Biochemist: The target is a DUF1845 domain-containing protein from Gammaproteobacteria: MENIEAEKPVNPARQELSRPVFTQKLTVNSLQAQRVVERSFSRVSRSLFSLEVILRIIGRKDAIDEVEKVITSSIKTVADDLDKTQTQLKTIMDSNGIDSVPAYTNPQIVEFEIFSPKTVQFIRLITKLDTLMGYVDTLWMNSELDNVQRATLTYEWQQRLNRLAARIIGIEKHARIAAYKEGKQQEVDAQAPAQTEDVELDEASEAGDTPLATLHAETEA

The starting minibinder is: MKKRKKKLSPEVKKLIEEYKEKAEESGDPAAEVLYGQLLFNYLKNKLGYDEDDAQEFVEEYYDLLN

Modelled complex:
Amino acid sequence: MENIEAEKPVNPARQELSRPVFTQKLTVNSLQAQRVVERSFSRVSRSLFSLEVILRIIGRKDAIDEVEKVITSSIKTVADDLDKTQTQLKTIMDSNGIDSVPAYTNPQIVEFEIFSPKTVQFIRLITKLDTLMGYVDTLWMNSELDNVQRATLTYEWQQRLNRLAARIIGIEKHARIAAYKEGKQQEVDAQAPAQTEDVELDEASEAGDTPLATLHAETEA
Amino acid sequence: MKKRKKKLSPEVKKLIEEYKEKAEESGDPAAEVLYGQLLFNYLKNKLGYDEDDAQEFVEEYYDLLN
């Protein structure tokens, strides 16, 4: 149980800034999309915002525009691949007369806070993943995918989003290091405080884990 | 300690140094992350490395800048 009203240990000045925000409520059904939300969304959303701030502090317009283009292109590539895979699986469903997807026993209503335009782009990836997992589960339940095919598809796509998030977070980390080397640490920390939790997004590949620490074996007392 | 899988081939090592030089010649601190991401894309899309290997090579690029 996590009674964790503990405030984020972020810079208090950050909490005092008036920032525009949009919110979007979406139902996220699949375990895999829920795991991406839980492991990656908050951090990648903050990194996208922080990166925009950091680049304006240290970069020139041409370089800023190119970094933005490369990040947008990376997100779009994943979106296009999700769309292609969705179409492939939907075609198989149609060809076999399968016209329904399963319900999920524990859907989550997620309120996404949007502080930057690329956050919207990432949320769309999560939605596309959720739809894709529905198709994978449908085909698996109808015996059009075997257990190995299902496990491979669900794991690889969950990891594809987590790896994209980790790469974006890494870009922000290295932009922050560059800003610190330029003597801009105080300005950066005031406007885009560093994230205080070390989330191992690179090792999120163990997401299919139940990291039940083995200390459970020692509590027979 | 960082694992050094796939020993840096002379081709990859030269590529890393070329991207580092481009970042330094720009005079723009934001170019460090730009060329890091362009290097990642080149390694993955043109040379066919998987993402984990490409990212390890890009971290080497950043190490040389720092």
């Amino acid at each position: 149980m996590e009674n964790i009203e503990a405030e984020k240990p972020v810079n208090p000045a950050r909490q005092e800034l008036s920032r525009p925000v949009f919110t979007q409520k979406l139902t996220v059904n699949s375990l895999q999309a829920q795991r991406v939300v839980e492991r990656s969304f908050s951090r990648v959303s903050r990194s996208l915002f922080s990166l925009e701030v950091i680049l304006r502090i240290i970069g020139r317009k041409d370089a800023i525009d190119e970094v933005e283009k490369v990040i947008t292109s990376s997100i779009k590539t994943v979106a296009d691949d999700l769309d292609k895979t969705q179409t492939q699986l939907k075609t198989i469903m149609d060809s076999n007369g399968i016209d329904s997807v399963p319900a999920y026993t524990n859907p989550q209503i997620v309120e996404f806070e949007i502080f930057s335009p690329k956050t919207v782009q990432f949320i769309r990836l999560i939605t596309k993943l959720d739809t894709l997992m529905g198709y994978v589960d449908t085909l698996w339940m109808n015996s059009e995918l075997d257990n190995v095919q299902r496990a491979t598809l669900t794991y690889e796509w969950q990891q594809r989003l987590n790896r994209l998030a980790a790469r974006i977070i890494g870009i922000e980390k290295h932009a922050r290091i560059a800003a610190y080397k330029e003597g801009k640490q105080q300005e950066v920390d005031a406007q885009a405080p560093a994230q205080t939790e070390d989330v191992e997004l690179d090792e999120a590949s163990e997401a299919g884990d139940t990291p039940l620490a083995t200390l459970h074996a020692e509590t027979e007392a | 300690m960082k694992k050094r899988k796939k020993k840096l081939s002379p081709e990859v090592k030269k590529l890393i140094e070329e991207y580092k030089e481009k970042a330094e010649e720009s005079g723009d601190p934001a170019a460090e992350v730009l060329y890091g991401q362009l290097l990642f894309n080149y390694l993955k899309n043109k040379l066919g490395y998987d993402e984990d290997d490409a990212q390890e090579f890009v971290e080497e690029y950043y190490d040389l800048l720092n």

Structural biologist: All structures here, and every verdict on how a mutation affects binding, are computed rather than measured.

Biochemist: The first step changes binder Ala31, which only grazes target Ala63, to Lys. What happens?

Structural biologist: The modelled interface improves, and this becomes the template, the design we build on. Lys31, in the binder's second helix, rests against Ala63 and forms a salt bridge with target Asp62, so a long, charged side chain probably helps. Elsewhere, target Arg167 trades a salt bridge with binder Glu51 for hydrogen bonds with Gln37 and Asn41.

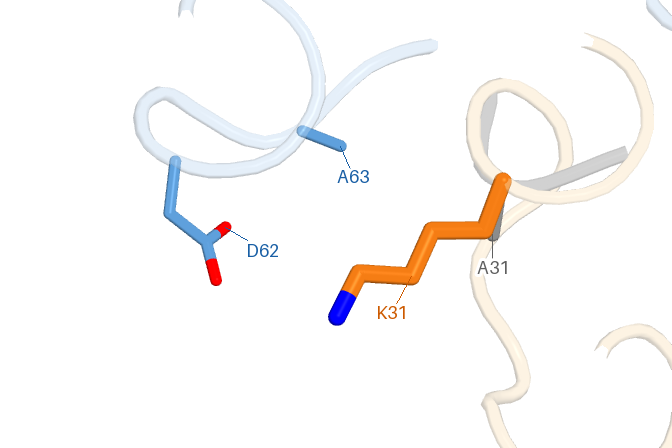
Ala31 to Lys beside target Asp62 and Ala63, with the old side chain gray, the new one orange and target residues blue. These views use one predicted model apiece and draw its polar contacts as dashes; the text follows the consensus of the predictions, so the two can differ.

Biochemist: Next come Lys31 to Gln, Asp52 to Ser, Glu59 to Arg and Asn66 to Lys. The originals pair with target Asp62, Arg163, His174 and Lys181, respectively.

Structural biologist: Together they are predicted to be strongly deleterious. The binder sits differently, Gln31 merely brushes target Thr85, and the other three lose their partners. Removing several polar links at once probably matters, but no single mutation can be blamed.

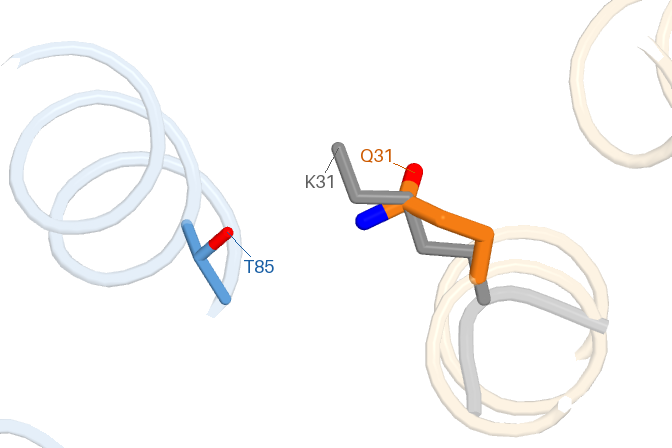
Lys31 to Gln near target Thr85, with the old binder superimposed on the new pose.

Biochemist: What about Glu32 to Ala, Tyr42 to Glu, Tyr49 to Glu and Glu56 to Asp? Only Glu32 has a lasting contact, a salt bridge to target Lys181.

Structural biologist: The modelled interface deteriorates sharply. None of the replacements engages the target, and binder Lys31 also loses its bridge. The missing charge pairs may be responsible, though replacing two tyrosines could also disturb the binder's fold.

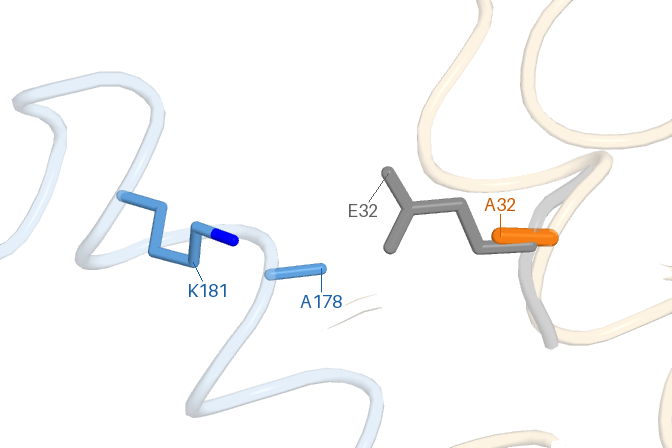
Glu32 to Ala near target Ala178 and Lys181.

Biochemist: Gln55, in the binder's third helix, has no regular partner on the target. Suppose it becomes Met?

Structural biologist: That is predicted to be neutral, so the template stands. Met55 lies against target Ala166 and Arg167, but this extra packing apparently adds little.

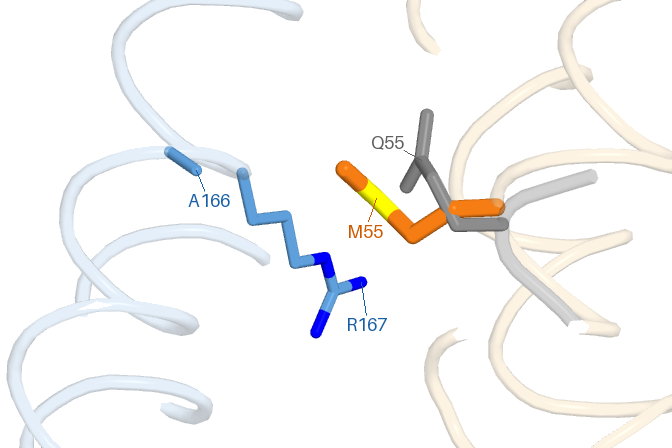
Gln55 to Met beside target Ala166 and Arg167.

Biochemist: And Asp52 to Glu, lengthening the acid that pairs with target Arg163?

Structural biologist: Also neutral in the prediction, and not kept. Glu52 lets go of Arg163 while binder Glu51 picks it up, so one bridge seems to replace another.

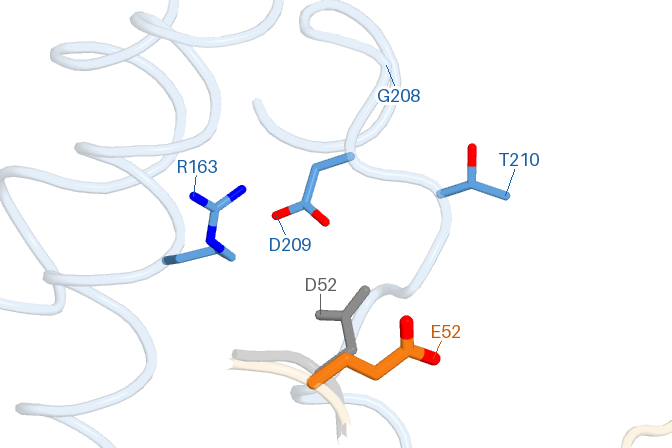
Asp52 to Glu with target Arg163, Gly208, Asp209 and Thr210.

Biochemist: Now Asp52 to Glu and Gln55 to Met return with Asn41 to Asp and Lys44 to Val. Asn41 hydrogen-bonds to target Arg167, while Lys44 has no persistent contact.

Structural biologist: This combination is predicted to be beneficial, and all four enter the template. Asp41 forms a salt bridge with Arg167, and binder Glu51 with target Arg163, which Glu52 only skims. Met55 meets target Ala166, and Val44 stays free. Acids suit these arginines, but the gain cannot be assigned to one mutation.

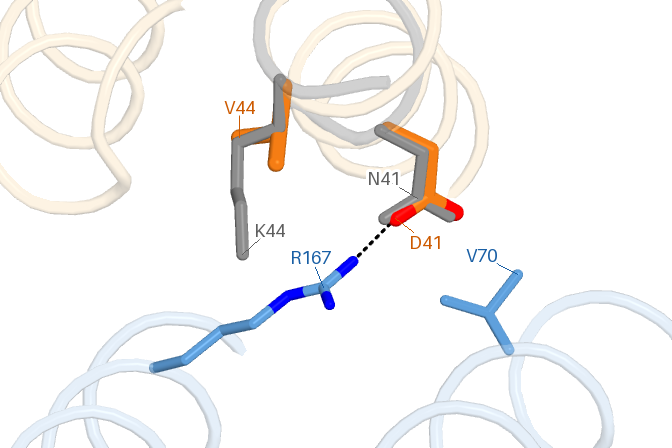
Asn41 to Asp and Lys44 to Val, with target Val70 and Arg167.

Biochemist: How do Leu34 to Phe and Phe40 to Tyr fare? Leu34 sits against target Glu66 and Val67, and Phe40 against Arg167.

Structural biologist: The modelled interface holds level, and neither is adopted. Phe34 touches target Glu66 and Val70, while Tyr40 stays on Arg167. The larger side chains seem to offer equivalent packing, and contacts gained elsewhere bring no clear benefit.

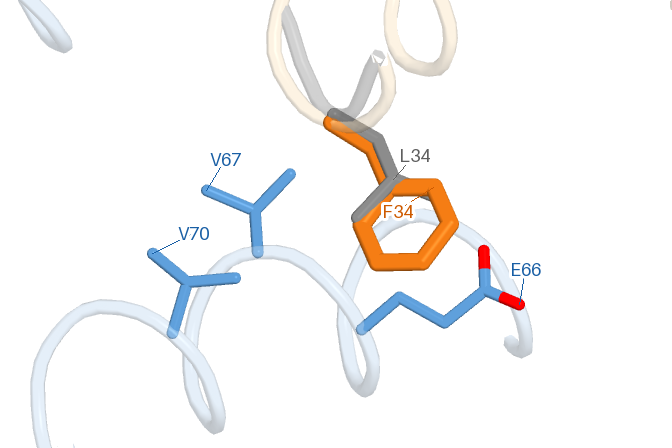
Leu34 to Phe beside target Glu66, Val67 and Val70.

Biochemist: What of Glu21 to Asn, at a first-helix position that doesn't engage the target?

Structural biologist: It is predicted to be neutral and is left behind. Asn21 finds no partner either, which probably explains the result.

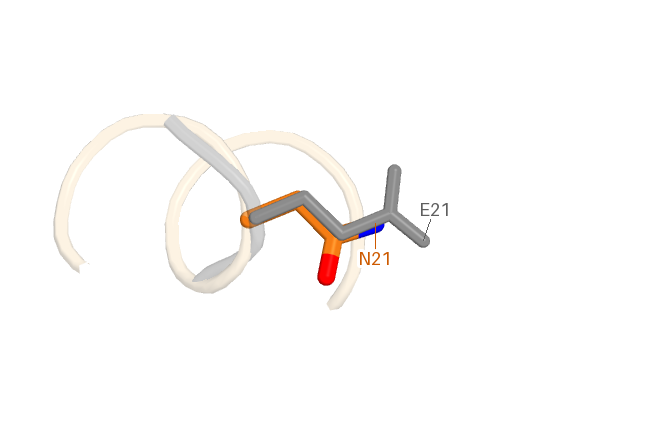
Glu21 to Asn, with no target residue near enough to draw.

Biochemist: The next step pairs Leu39 to Met with Tyr62 to Ala. Leu39 makes no sustained contact, and Tyr62 leans on target His174.

Structural biologist: The modelled interface improves, and both join the template. Met39 remains uninvolved, and Ala62 still touches His174. Binder Glu32 leaves target Lys181 to press against and hydrogen-bond with His174, which loses its bond to binder Glu59. Binder Lys31 switches from target Asp62 to Glu66. Removing the bulky ring may give Glu32 room, although Met39 could contribute.

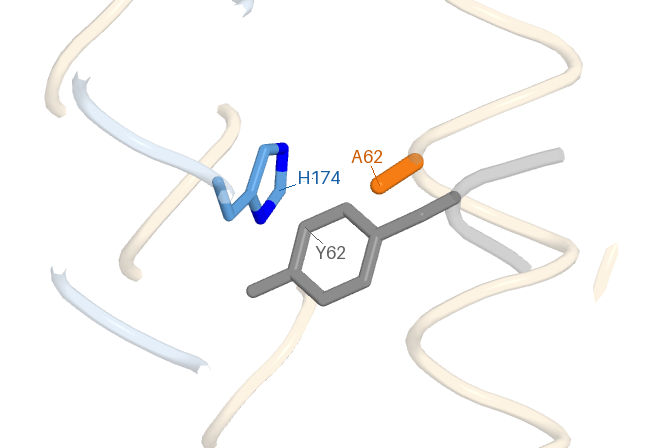
Tyr62 to Ala beside target His174.

Biochemist: Then Ala62 to Leu, next to that histidine, with Leu65 to Val? Leu65 hydrogen-bonds through its backbone to target Lys181.

Structural biologist: The pair is predicted to be highly deleterious. Leu62 still touches His174 and Val65 keeps the backbone bond, but binder Glu32 loses the histidine and Lys31 its bridge. Leucine may crowd Glu32 out, though valine's poorer fit to helices could also matter.

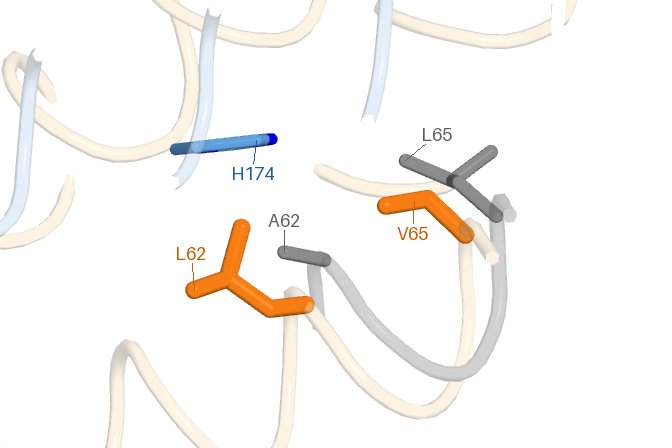
Ala62 to Leu and Leu65 to Val, with target His174.

Biochemist: What if Ala62 to Gln accompanies Pro29 to Lys? The proline nestles against target Ile58 and Glu182.

Structural biologist: The modelled interface deteriorates severely. The binder cannot be placed reliably, so there are no new contacts to interpret. Losing proline's compact ring or enlarging residue 62 might be responsible.

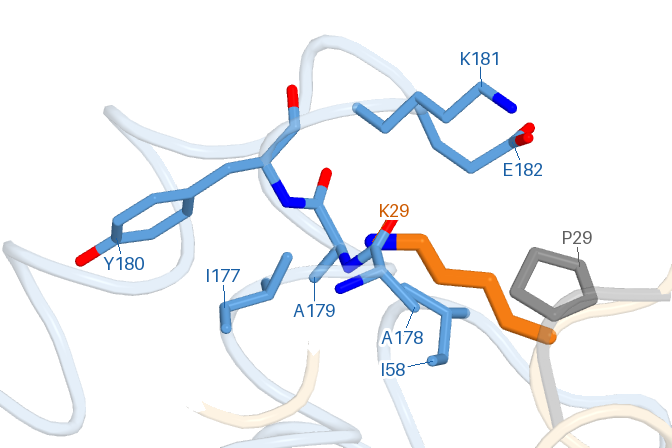
Pro29 to Lys, overlaid on the earlier pose, near target residues including Ile58, Lys181 and Glu182.

Biochemist: Lys31 to Glu reverses a charge. The lysine currently touches target Ala63 and pairs with Glu66. What follows?

Structural biologist: The prediction is neutral, so Lys stays. Glu31 bridges to target Arg60 instead. With both acidic and basic residues nearby, this patch can apparently accommodate either charge.

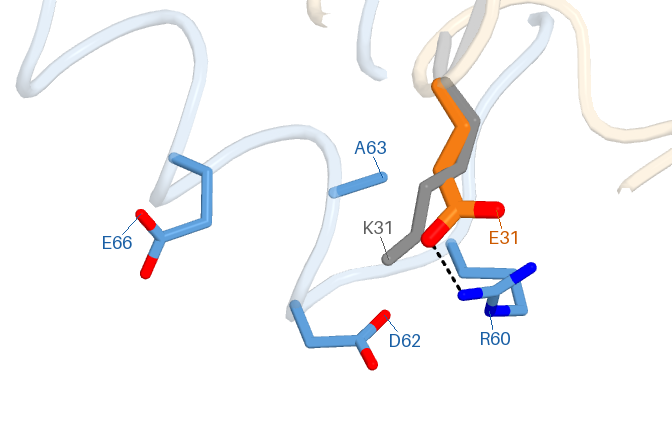
Lys31 to Glu among target Arg60, Asp62, Ala63 and Glu66.

Biochemist: And reverting Asp41 to Asn, at the salt bridge with target Arg167?

Structural biologist: The modelled interface is about as good, and the template keeps Asp. Asn41 hydrogen-bonds to the same arginine, suggesting that a polar partner suffices and that this charge alone doesn't explain the earlier gain.

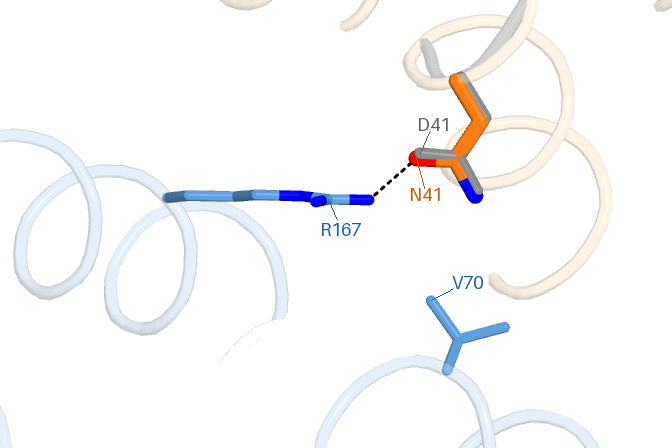
Asp41 to Asn near target Val70 and Arg167.

Biochemist: Consider Gly27 to Lys, Pro29 to Tyr, Val33 to Ile and Glu52 to Pro. Gly27 lies in a loop without a target partner. Pro29 meets target Ile58 and Glu182, Val33 meets Val67, His174 and Ala175, and Glu52 now bridges to Arg163.

Structural biologist: This set is predicted to be very deleterious, leaving no trustworthy binding arrangement. Proline may disrupt the third helix, or larger residues at 29 and 33 may fit badly, but these possibilities cannot be separated.

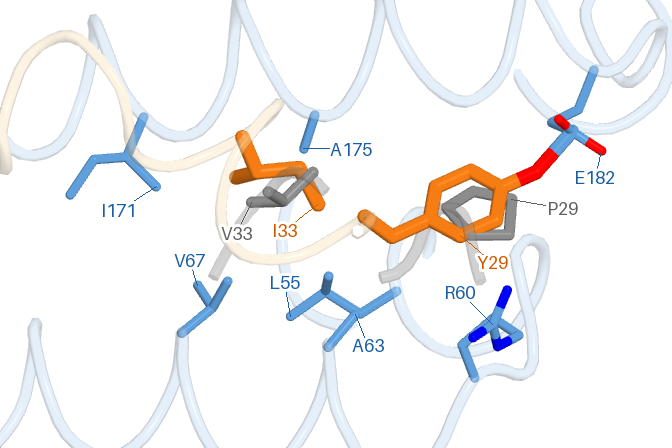
Val33 to Ile and Pro29 to Tyr, with target residues including Val67, Ala175 and Glu182.

Biochemist: How about Val33 to Ile, at that same site, with Met55 to Gln? Met55 lies along target Ala166 and Arg167.

Structural biologist: The modelled interface deteriorates greatly. The binder shifts, Ile33 keeps target Val67 and Ala175 but loses His174, and Gln55 makes only glancing contacts. Since Gln and Met were interchangeable on an earlier template, isoleucine's extra bulk is the likelier cause, though it is never tested alone.

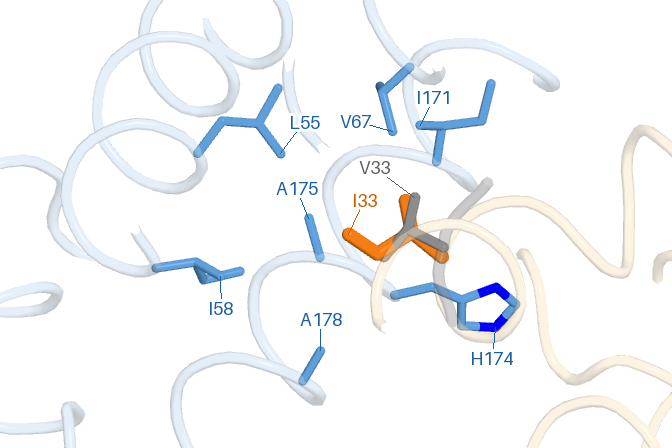
Val33 to Ile amid target residues including Val67, Ile171, His174 and Ala175.

Biochemist: Which design comes out best overall?

Structural biologist: The template carrying Ala31 to Lys, Leu39 to Met, Asn41 to Asp, Lys44 to Val, Asp52 to Glu, Gln55 to Met and Tyr62 to Ala. Its interface is confidently modelled and predicted to be far better than the starting one: MKKRKKKLSPEVKKLIEEYKEKAEESGDPAKEVLYGQLMFDYLVNKLGYDEEDAMEFVEEYADLLN

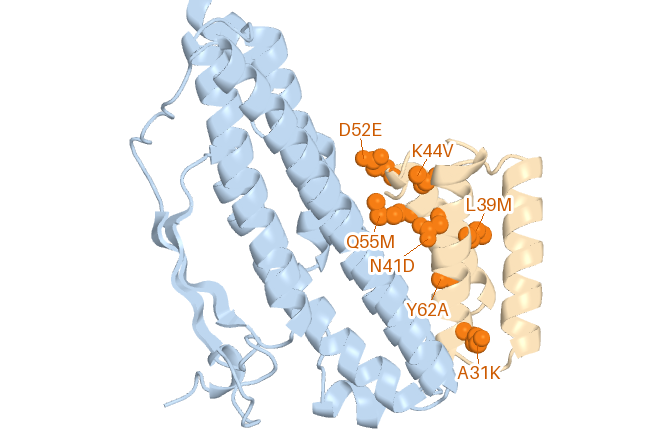
The final complex, with the target pale blue, the binder pale orange and mutated side chains as orange spheres.

Biochemist: So what does this target want from a binder?

Structural biologist: The predictions favor a second helix that lays compact Pro29 and Val33, along with Leu34 and Gln37, against a largely nonpolar surface including target Ile58, Val67, Val70, Ile171 and Ala175. Binder position 34 also accepts Phe, and 31 suits a long side chain of either charge.

For target Arg167, they favor an aromatic ring at binder position 40 and Asp or Asn at 41, and for target Arg163, an acid at 51 or 52. Target His174 appears best served by binder Glu32 with a small residue at 62, while the binder's tail holds target Lys181.

They argue against enlarging residues 29, 33 or 62, or stripping several polar contacts together, although each of those warnings comes from mutations made in combination.